Student: What is the target, and where does the binder sit on it?

Tutor: It is the T6SS transcription factor RovC-like DNA binding domain-containing protein from Alphaproteobacteria, or possibly one domain of it. The site is a helical surface that mixes nonpolar and charged side chains.

Student: Here is the target sequence: MRTSAELDPDVADEAPTGDAITAYDEQHFVTYLRLLDAKAENADWKEVARIVLHRDPVAEELRSYRCWQSHLERAQWLSREGYKRLLEQAAANNA

And here is the starting design, a 64-residue minibinder: SQREKEAILQRIFLAFTRAANDREALERVYRRAYELVKGDPELVRDLDAFFQFFMRRLEEREAQ

Structure prediction before any mutation:
């Protein structure tokens, strides 16, 4: 049986920054996938923040926007650069 | 070229992220990507690493 945290982990107000994949990132890959999919479909950021990030953009618009923007930027970094960290780790593990 | 290889890997990674919740979709992405990269052993190794990563996550979800 999976825990709620594994399926729907707590989302921080802002995603990590930096050049390395963190434990937070690994726990939020599903979140990041959902953000990338929603961006590709040109979804309304307010609906995405509500559904994917569990924010209330009506009550807290700026906080919700920053949560959405930072996590989207992190997801995009993973797709552009961060995947290389996964490949580097896989190469080292197979040695 | 190295830039072309990176562009290919980015596209493959993104395709896997879109297919991550569906075993058949992941396998379809793998087969299509393999046809694109089969002439380059480094790209095949990277494709396999991506596939194993996403399959492990799917298997973890299915084991619950």
């Amino acid at each position: 049986m999976r825990t709620s945290a594994e399926l729907d982990p707590d989302v921080a107000d802002e995603a990590p920054t930096g050049d390395a994949i963190t434990a937070y990132d690994e726990q939020h890959f599903v979140t990041y996938l959902r953000l990338l999919d929603a961006k590709a479909e040109n979804a309304d950021w307010k609906e995405v923040a509500r559904i994917v990030l569990h924010r209330d953009p009506v009550a807290e618009e700026l906080r919700s926007y920053r949560c959405w923007q930072s996590h989207l930027e992190r997801a995009q970094w993973l797709s552009r650069e961060g995947y290389k960290r996964l490949l580097e780790q896989a190469a080292a593990n197979n040695a | 070229s190295q830039r072309e290889k990176e562009a290919i890997l980015q596209r493959i990674f993104l395709a896997f992220t879109r297919a991550a919740n569906d075993r058949e979709a992941l396998e379809r992405v793998y087969r299509r990507a393999y046809e694109l990269v089969k002439g380059d052993p480094e790209l095949v190794r990277d494709l396999d690493a991506f596939f194993q990563f996403f399959m492990r996550r799917l298997e973890e979800r299915e084991a619950q």

How are its mutants judged?

Tutor: Each is compared with the current lead, the best design so far. The complexes are computed models, so every outcome is a prediction rather than a measurement.

Student: What does D46S do, in the binder's third helix?

Tutor: The predicted effect is neutral. Ser46 rests against the target's Leu87 as Asp46 does, although the pose shifts and the binder's Phe53 and Arg57 meet the target's Glu26. The starting design remains the current lead.

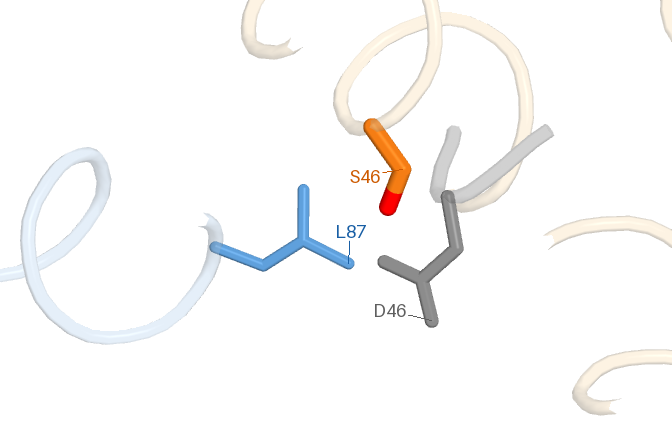
D46S beside the target's Leu87, with the old side chain gray, the new one orange and the target residue blue. Throughout, dashed lines are the polar contacts of just the one model drawn; the description keeps to bonds found in a majority of the models.

Student: And D46Q, at the same position?

Tutor: Again the predicted effect is neutral, so Asp46 stays. Glutamine also lies against the target's Leu87. Since both a small and a longer uncharged residue serve, this contact probably needs no negative charge.

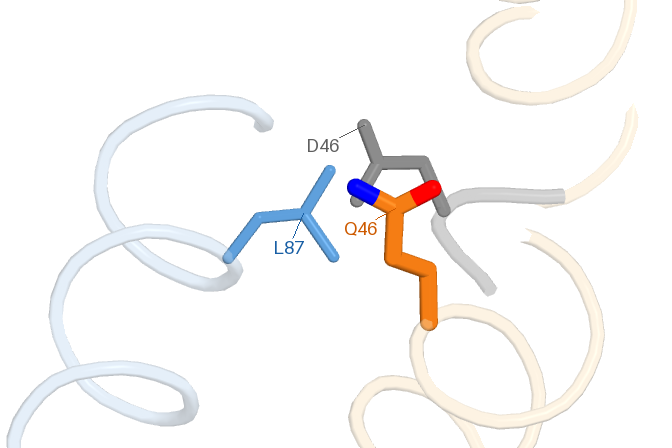
D46Q beside the target's Leu87.

Student: What about E6Y with Q10W, in the first helix?

Tutor: Their predicted effect is strongly negative. In the current lead, the binder's Glu6 forms a salt bridge with the target's Lys84, while Gln10 only grazes the target's Ser79, Arg80 and Tyr83. The mutant cannot be placed reliably, so its contacts are unknown. Lost charge or added bulk could be responsible.

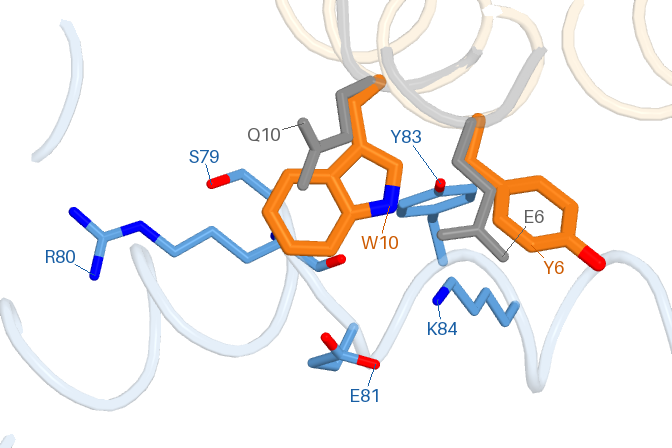
Q10W and E6Y, laid onto the earlier design's pose, with the target's Ser79, Arg80, Tyr83 and Lys84.

Student: How does T17V fare, further along that helix?

Tutor: It has a positive predicted effect and becomes the current lead. Thr17 contacts the target's Leu33, whereas Val17 reaches both Leu33 and Phe29. Valine has a methyl in place of threonine's hydroxyl, which likely suits these nonpolar neighbors. The binder's Gln10 also gains a hydrogen bond to the target's Ser79 backbone.

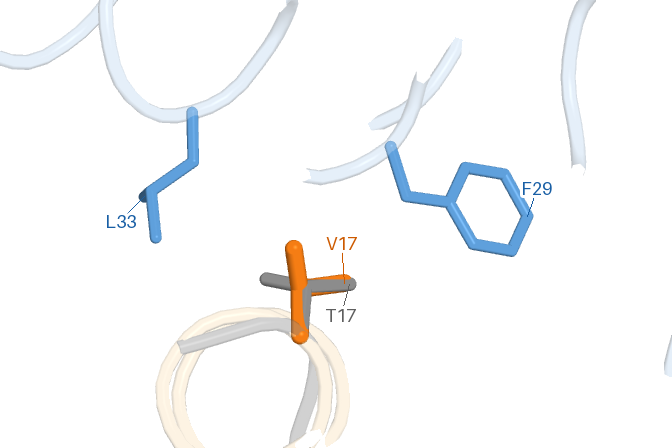
T17V, with the old binder laid onto the new pose, beside the target's Phe29 and Leu33.

Student: What happens with F13I and A49L together?

Tutor: The predicted effect is negative, and neither is kept. The binder's Phe13 nestles among the target's Leu78, Tyr83 and Leu86, but isoleucine retains only Tyr83. In the third helix, Leu49 settles against the target's Leu87, Ala90 and Ala91, a patch alanine hardly reaches. Losing the broad ring may outweigh that gain, though the pair doesn't separate the two effects.

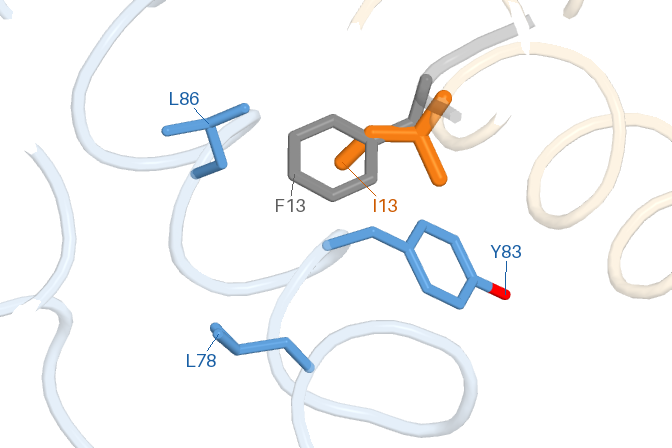
F13I with the target's Leu78, Tyr83 and Leu86.

Student: And F53N, in the third helix?

Tutor: Here the predicted effect is negative. Phe53 spans the target's Glu26, Phe29 and Leu86, while asparagine merely brushes Leu86. A short polar side chain apparently cannot cover the surface that the ring does.

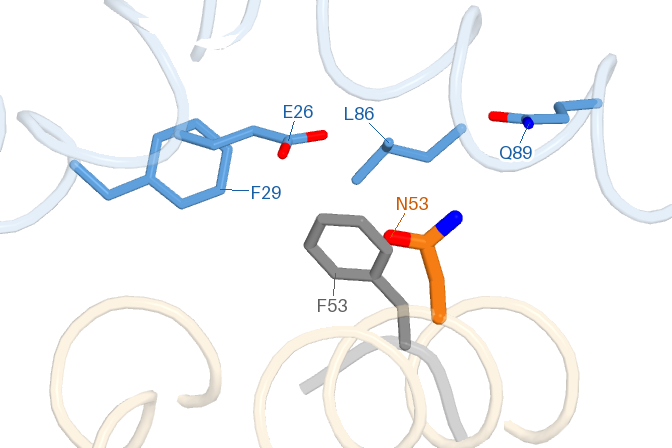
F53N with the target's Glu26, Phe29 and Leu86.

Student: What does E6L do?

Tutor: Its predicted effect is strongly negative. The binder's backbone still hydrogen-bonds to the target's Tyr83, but leucine cannot form the salt bridge with the target's Lys84. The binder's Phe13 also loses touch with the target's Leu86. This single mutation suggests that the charge pair matters a great deal.

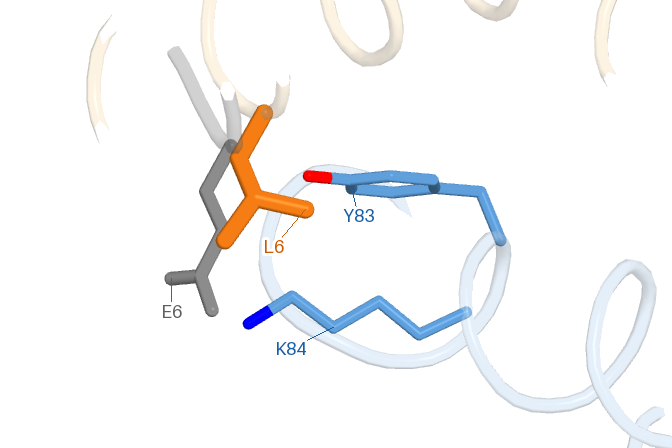
E6L with the target's Tyr83 and Lys84.

Student: How about R18W, near the end of the first helix?

Tutor: That mutation has a negative predicted effect. Arg18 leans on the target's Leu33 and forms a salt bridge with its Asp37. Tryptophan keeps Leu33 and adds the target's Val30, but the extra nonpolar contact seems not to repay the lost bridge.

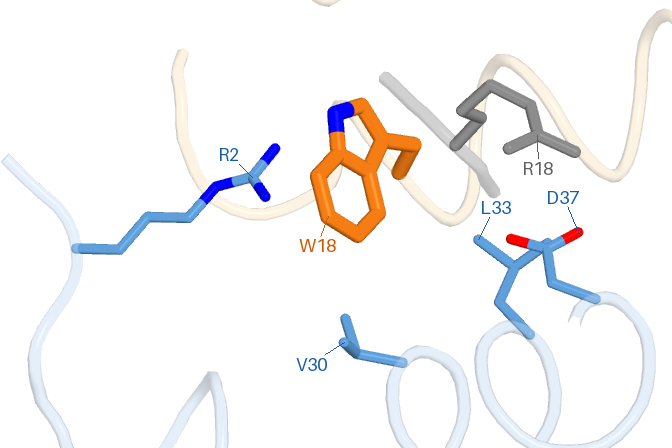
R18W with the target's Val30, Leu33 and Asp37.

Student: What comes of F53Y?

Tutor: The predicted effect is positive, and Tyr53 joins Val17 in the current lead. The ring still lies against the target's Phe29 and Leu86, and the residue now hydrogen-bonds to the target's Glu26. Tyrosine plausibly fits because it offers a ring to the nonpolar side of this spot and a hydroxyl to the acidic side.

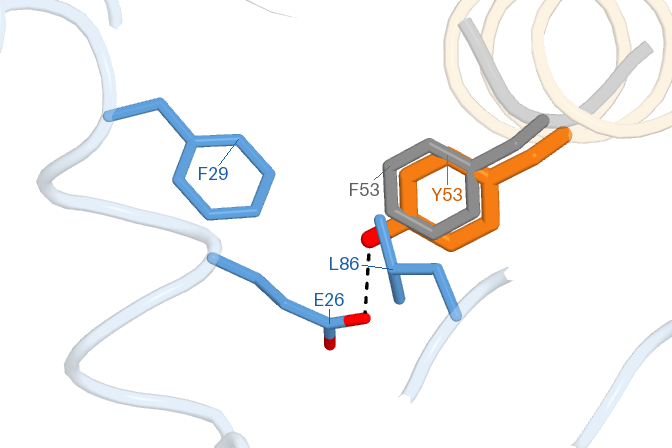
F53Y with the target's Glu26, Phe29 and Leu86.

Student: And D46F combined with Y53W?

Tutor: Together they have a strongly negative predicted effect. Phe46 contacts the target's Leu87, as aspartate does. Trp53 reaches the target's Ile21 but gives up Phe29 and the hydrogen bond to Glu26. The salt bridge from the binder's Arg18 to the target's Asp37 also disappears. The larger rings may disturb the fit, but neither can be blamed alone.

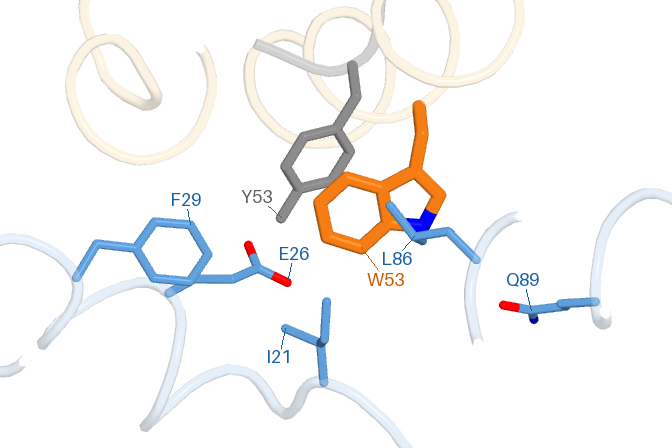
Y53W with the target's Ile21, Glu26, Phe29 and Leu86.

Student: What about L14F, in the first helix?

Tutor: This mutant becomes the current lead, with a positive predicted effect. Leu14 contacts only the target's Ser79, whereas Phe14 also reaches its Leu33, Leu36 and Leu78. The ring appears to fill a leucine-lined hollow. Nearby, the binder's Phe13 and Val17 gain the target's Phe29 and Val30, respectively, though the binder's Arg57 loses a salt bridge with the target's Glu26.

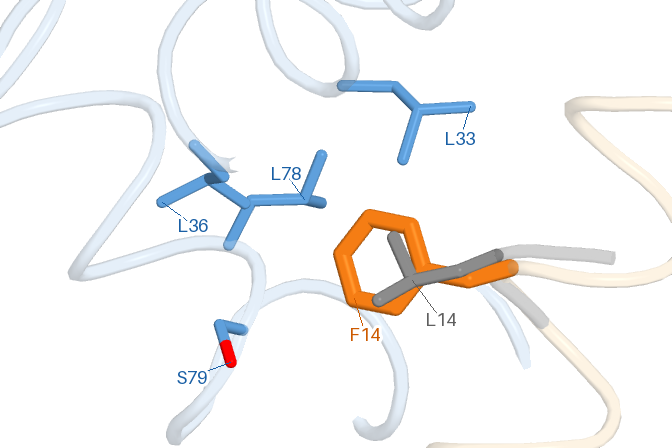
L14F with the target's Leu33, Leu36, Leu78 and Ser79.

Student: And F54L, in the third helix?

Tutor: The effect is predicted to be negative. Phe54 touches the target's Phe29, while leucine makes no lasting contact with the target. It probably lacks the reach to meet that ring.

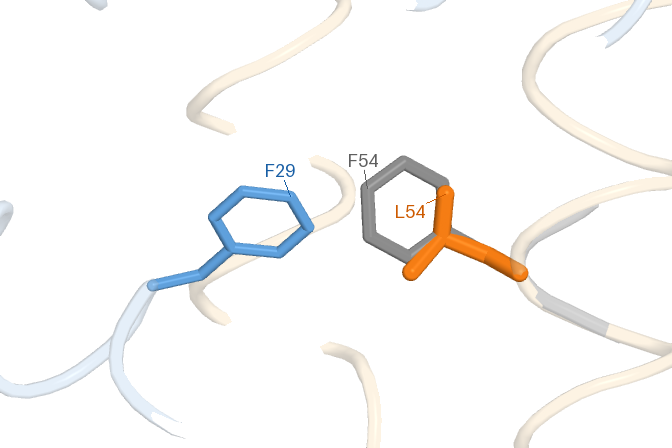
F54L beside the target's Phe29.

Student: What does N21Y do, in the loop after the first helix?

Tutor: Its predicted effect is neutral, so Asn21 stays. Asparagine contacts the target's Arg2 and Leu7, with a backbone hydrogen bond to Arg2. Tyrosine keeps both neighbors, adds the target's Glu6 and bonds to that residue's backbone instead. The exchange seems to bring no net benefit.

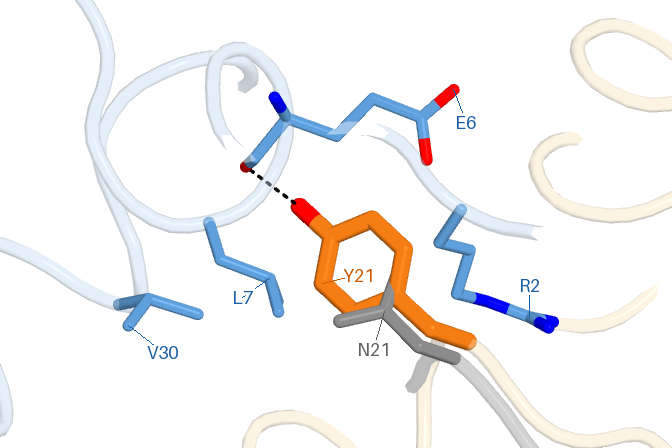
N21Y with the target's Arg2, Glu6 and Leu7.

Student: How do E6R and Y53F fare together?

Tutor: The predicted effect is strongly negative. The binder's Arg6 keeps the backbone hydrogen bond to the target's Tyr83 but has no salt bridge to Lys84. Phe53 still covers the target's Glu26, Phe29 and Leu86, without the hydrogen bond. Each mutation removes a polar interaction, and both may contribute.

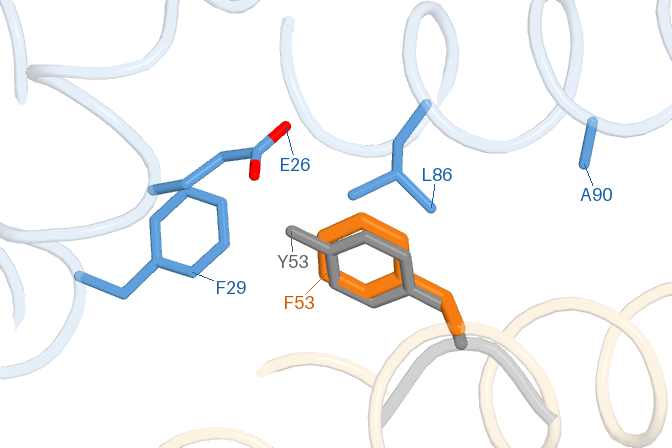
Y53F with the target's Glu26, Phe29 and Leu86.

Student: And R57K, in the third helix?

Tutor: A neutral effect is predicted, and the current lead is unchanged. Arg57 lies against the target's Glu26 and hydrogen-bonds to its backbone, while lysine forms a salt bridge with it. Either long, positively charged side chain seems adequate.

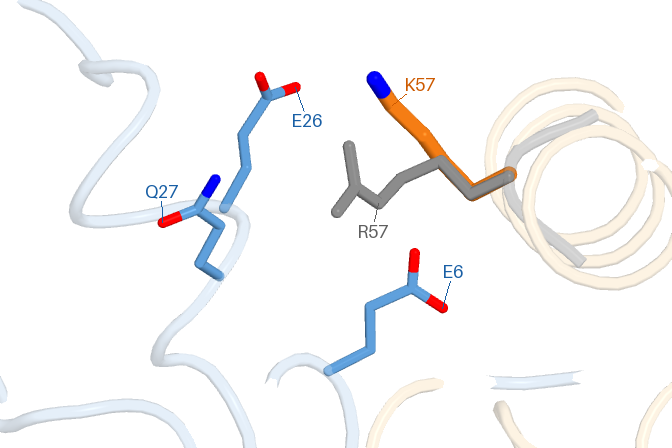
R57K with the target's Glu6, Glu26 and Gln27.

Student: What about E6R paired with E62Q?

Tutor: The pair's predicted effect is negative. The binder's position 62 has no stable contact with either side chain. Arg6 replaces the salt bridge with a positive charge close to the target's Lys84. That is the likelier cause, and since leucine also fares poorly here, losing the bridge may matter even without repulsion.

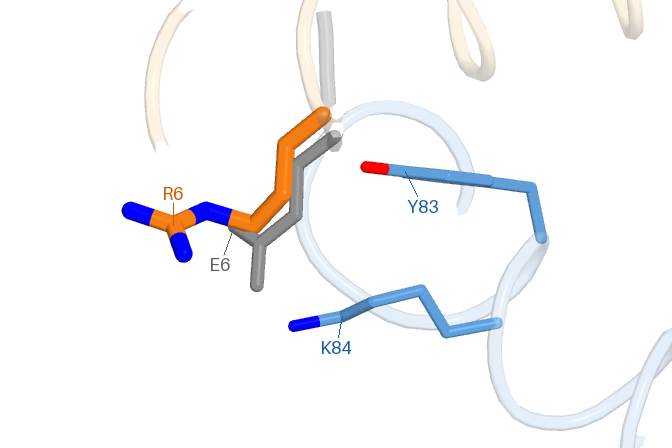
E6R with the target's Tyr83 and Lys84.

Student: What happens with F14L and R57G?

Tutor: They have a negative predicted effect. Leu14 keeps the target's Ser79 but lets go of Leu33, Leu36 and Leu78, and Gly57 loses the target's Glu26. Glycine also tends to destabilize helices. The result agrees with the earlier preference for Phe14 in the binder, though each mutation's share is unclear.

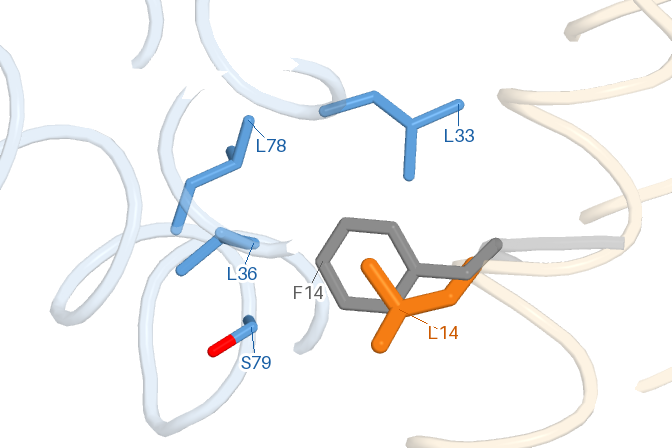
F14L with the target's Leu33, Leu36, Leu78 and Ser79.

Student: And A20L with A49L?

Tutor: The predicted effect is positive, and both enter the current lead. In the loop, Leu20 reaches the target's Val30, where alanine has no steady contact. Leu49 turns a glancing approach into packing against the target's Leu87, Ala90 and Ala91. Both plausibly extend the nonpolar interface, but neither earns the credit alone, and A49L also appears in the unfavorable pair with F13I.

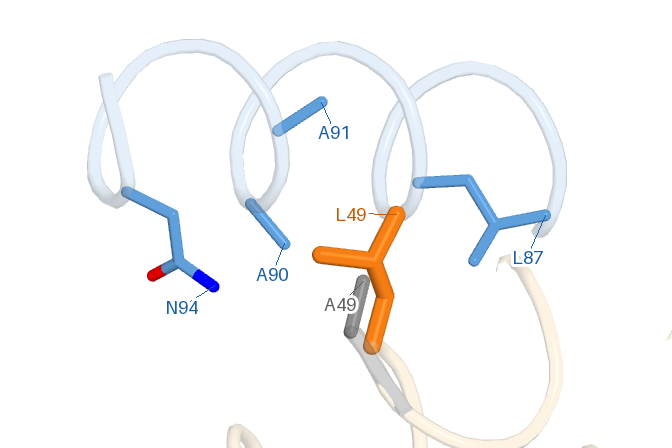
A49L with the target's Leu87, Ala90, Ala91 and Asn94.

Student: Which design is best overall?

Tutor: The one carrying L14F, T17V, A20L, A49L and F53Y. It is predicted to be far better than the start, and its interface is modeled with confidence.

Its sequence is: SQREKEAILQRIFFAFVRALNDREALERVYRRAYELVKGDPELVRDLDLFFQYFMRRLEEREAQ

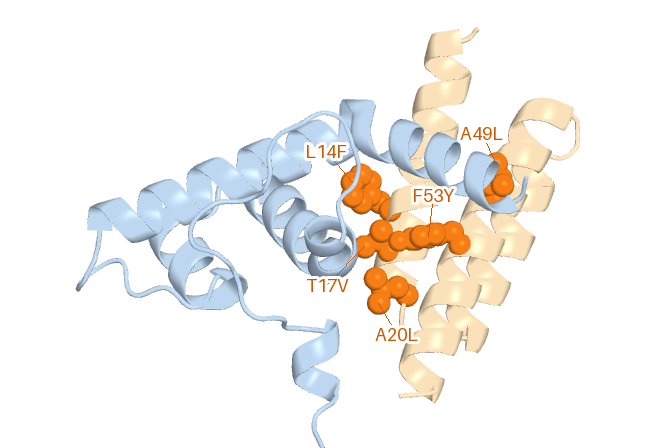
The whole final complex, with the target pale blue, the binder pale orange and the side chains that differ from the start as orange spheres.

Student: So what does this target want from a binder?

Tutor: The predictions favor an aromatic core presented by two helices. The binder's Phe13, Phe14, Phe50, Tyr53 and Phe54 cover the target's Phe29, Leu33, Leu36, Leu78, Tyr83, Leu86 and Leu87. Aliphatic side chains extend that core, with valine at binder position 17 and leucines, taken together, at 20 and 49.

Around the core, they favor matched polar partners: the binder's Glu6 for the target's Lys84, its Arg18 for the target's Asp37, and its Tyr53 hydroxyl for the target's Glu26. There is more freedom at binder position 46, which accepts serine or glutamine, at 21, which accepts tyrosine, and at 57, which accepts lysine.

They disfavor smaller replacements for the core rings, hydrophobic residues in place of either salt bridge, and a positive charge facing the target's Lys84. Added bulk is no guarantee either, as phenylalanine at binder position 46 with tryptophan at 53 shows. Larger side chains seem most useful where they reach uncovered nonpolar surface and leave those polar pairings intact.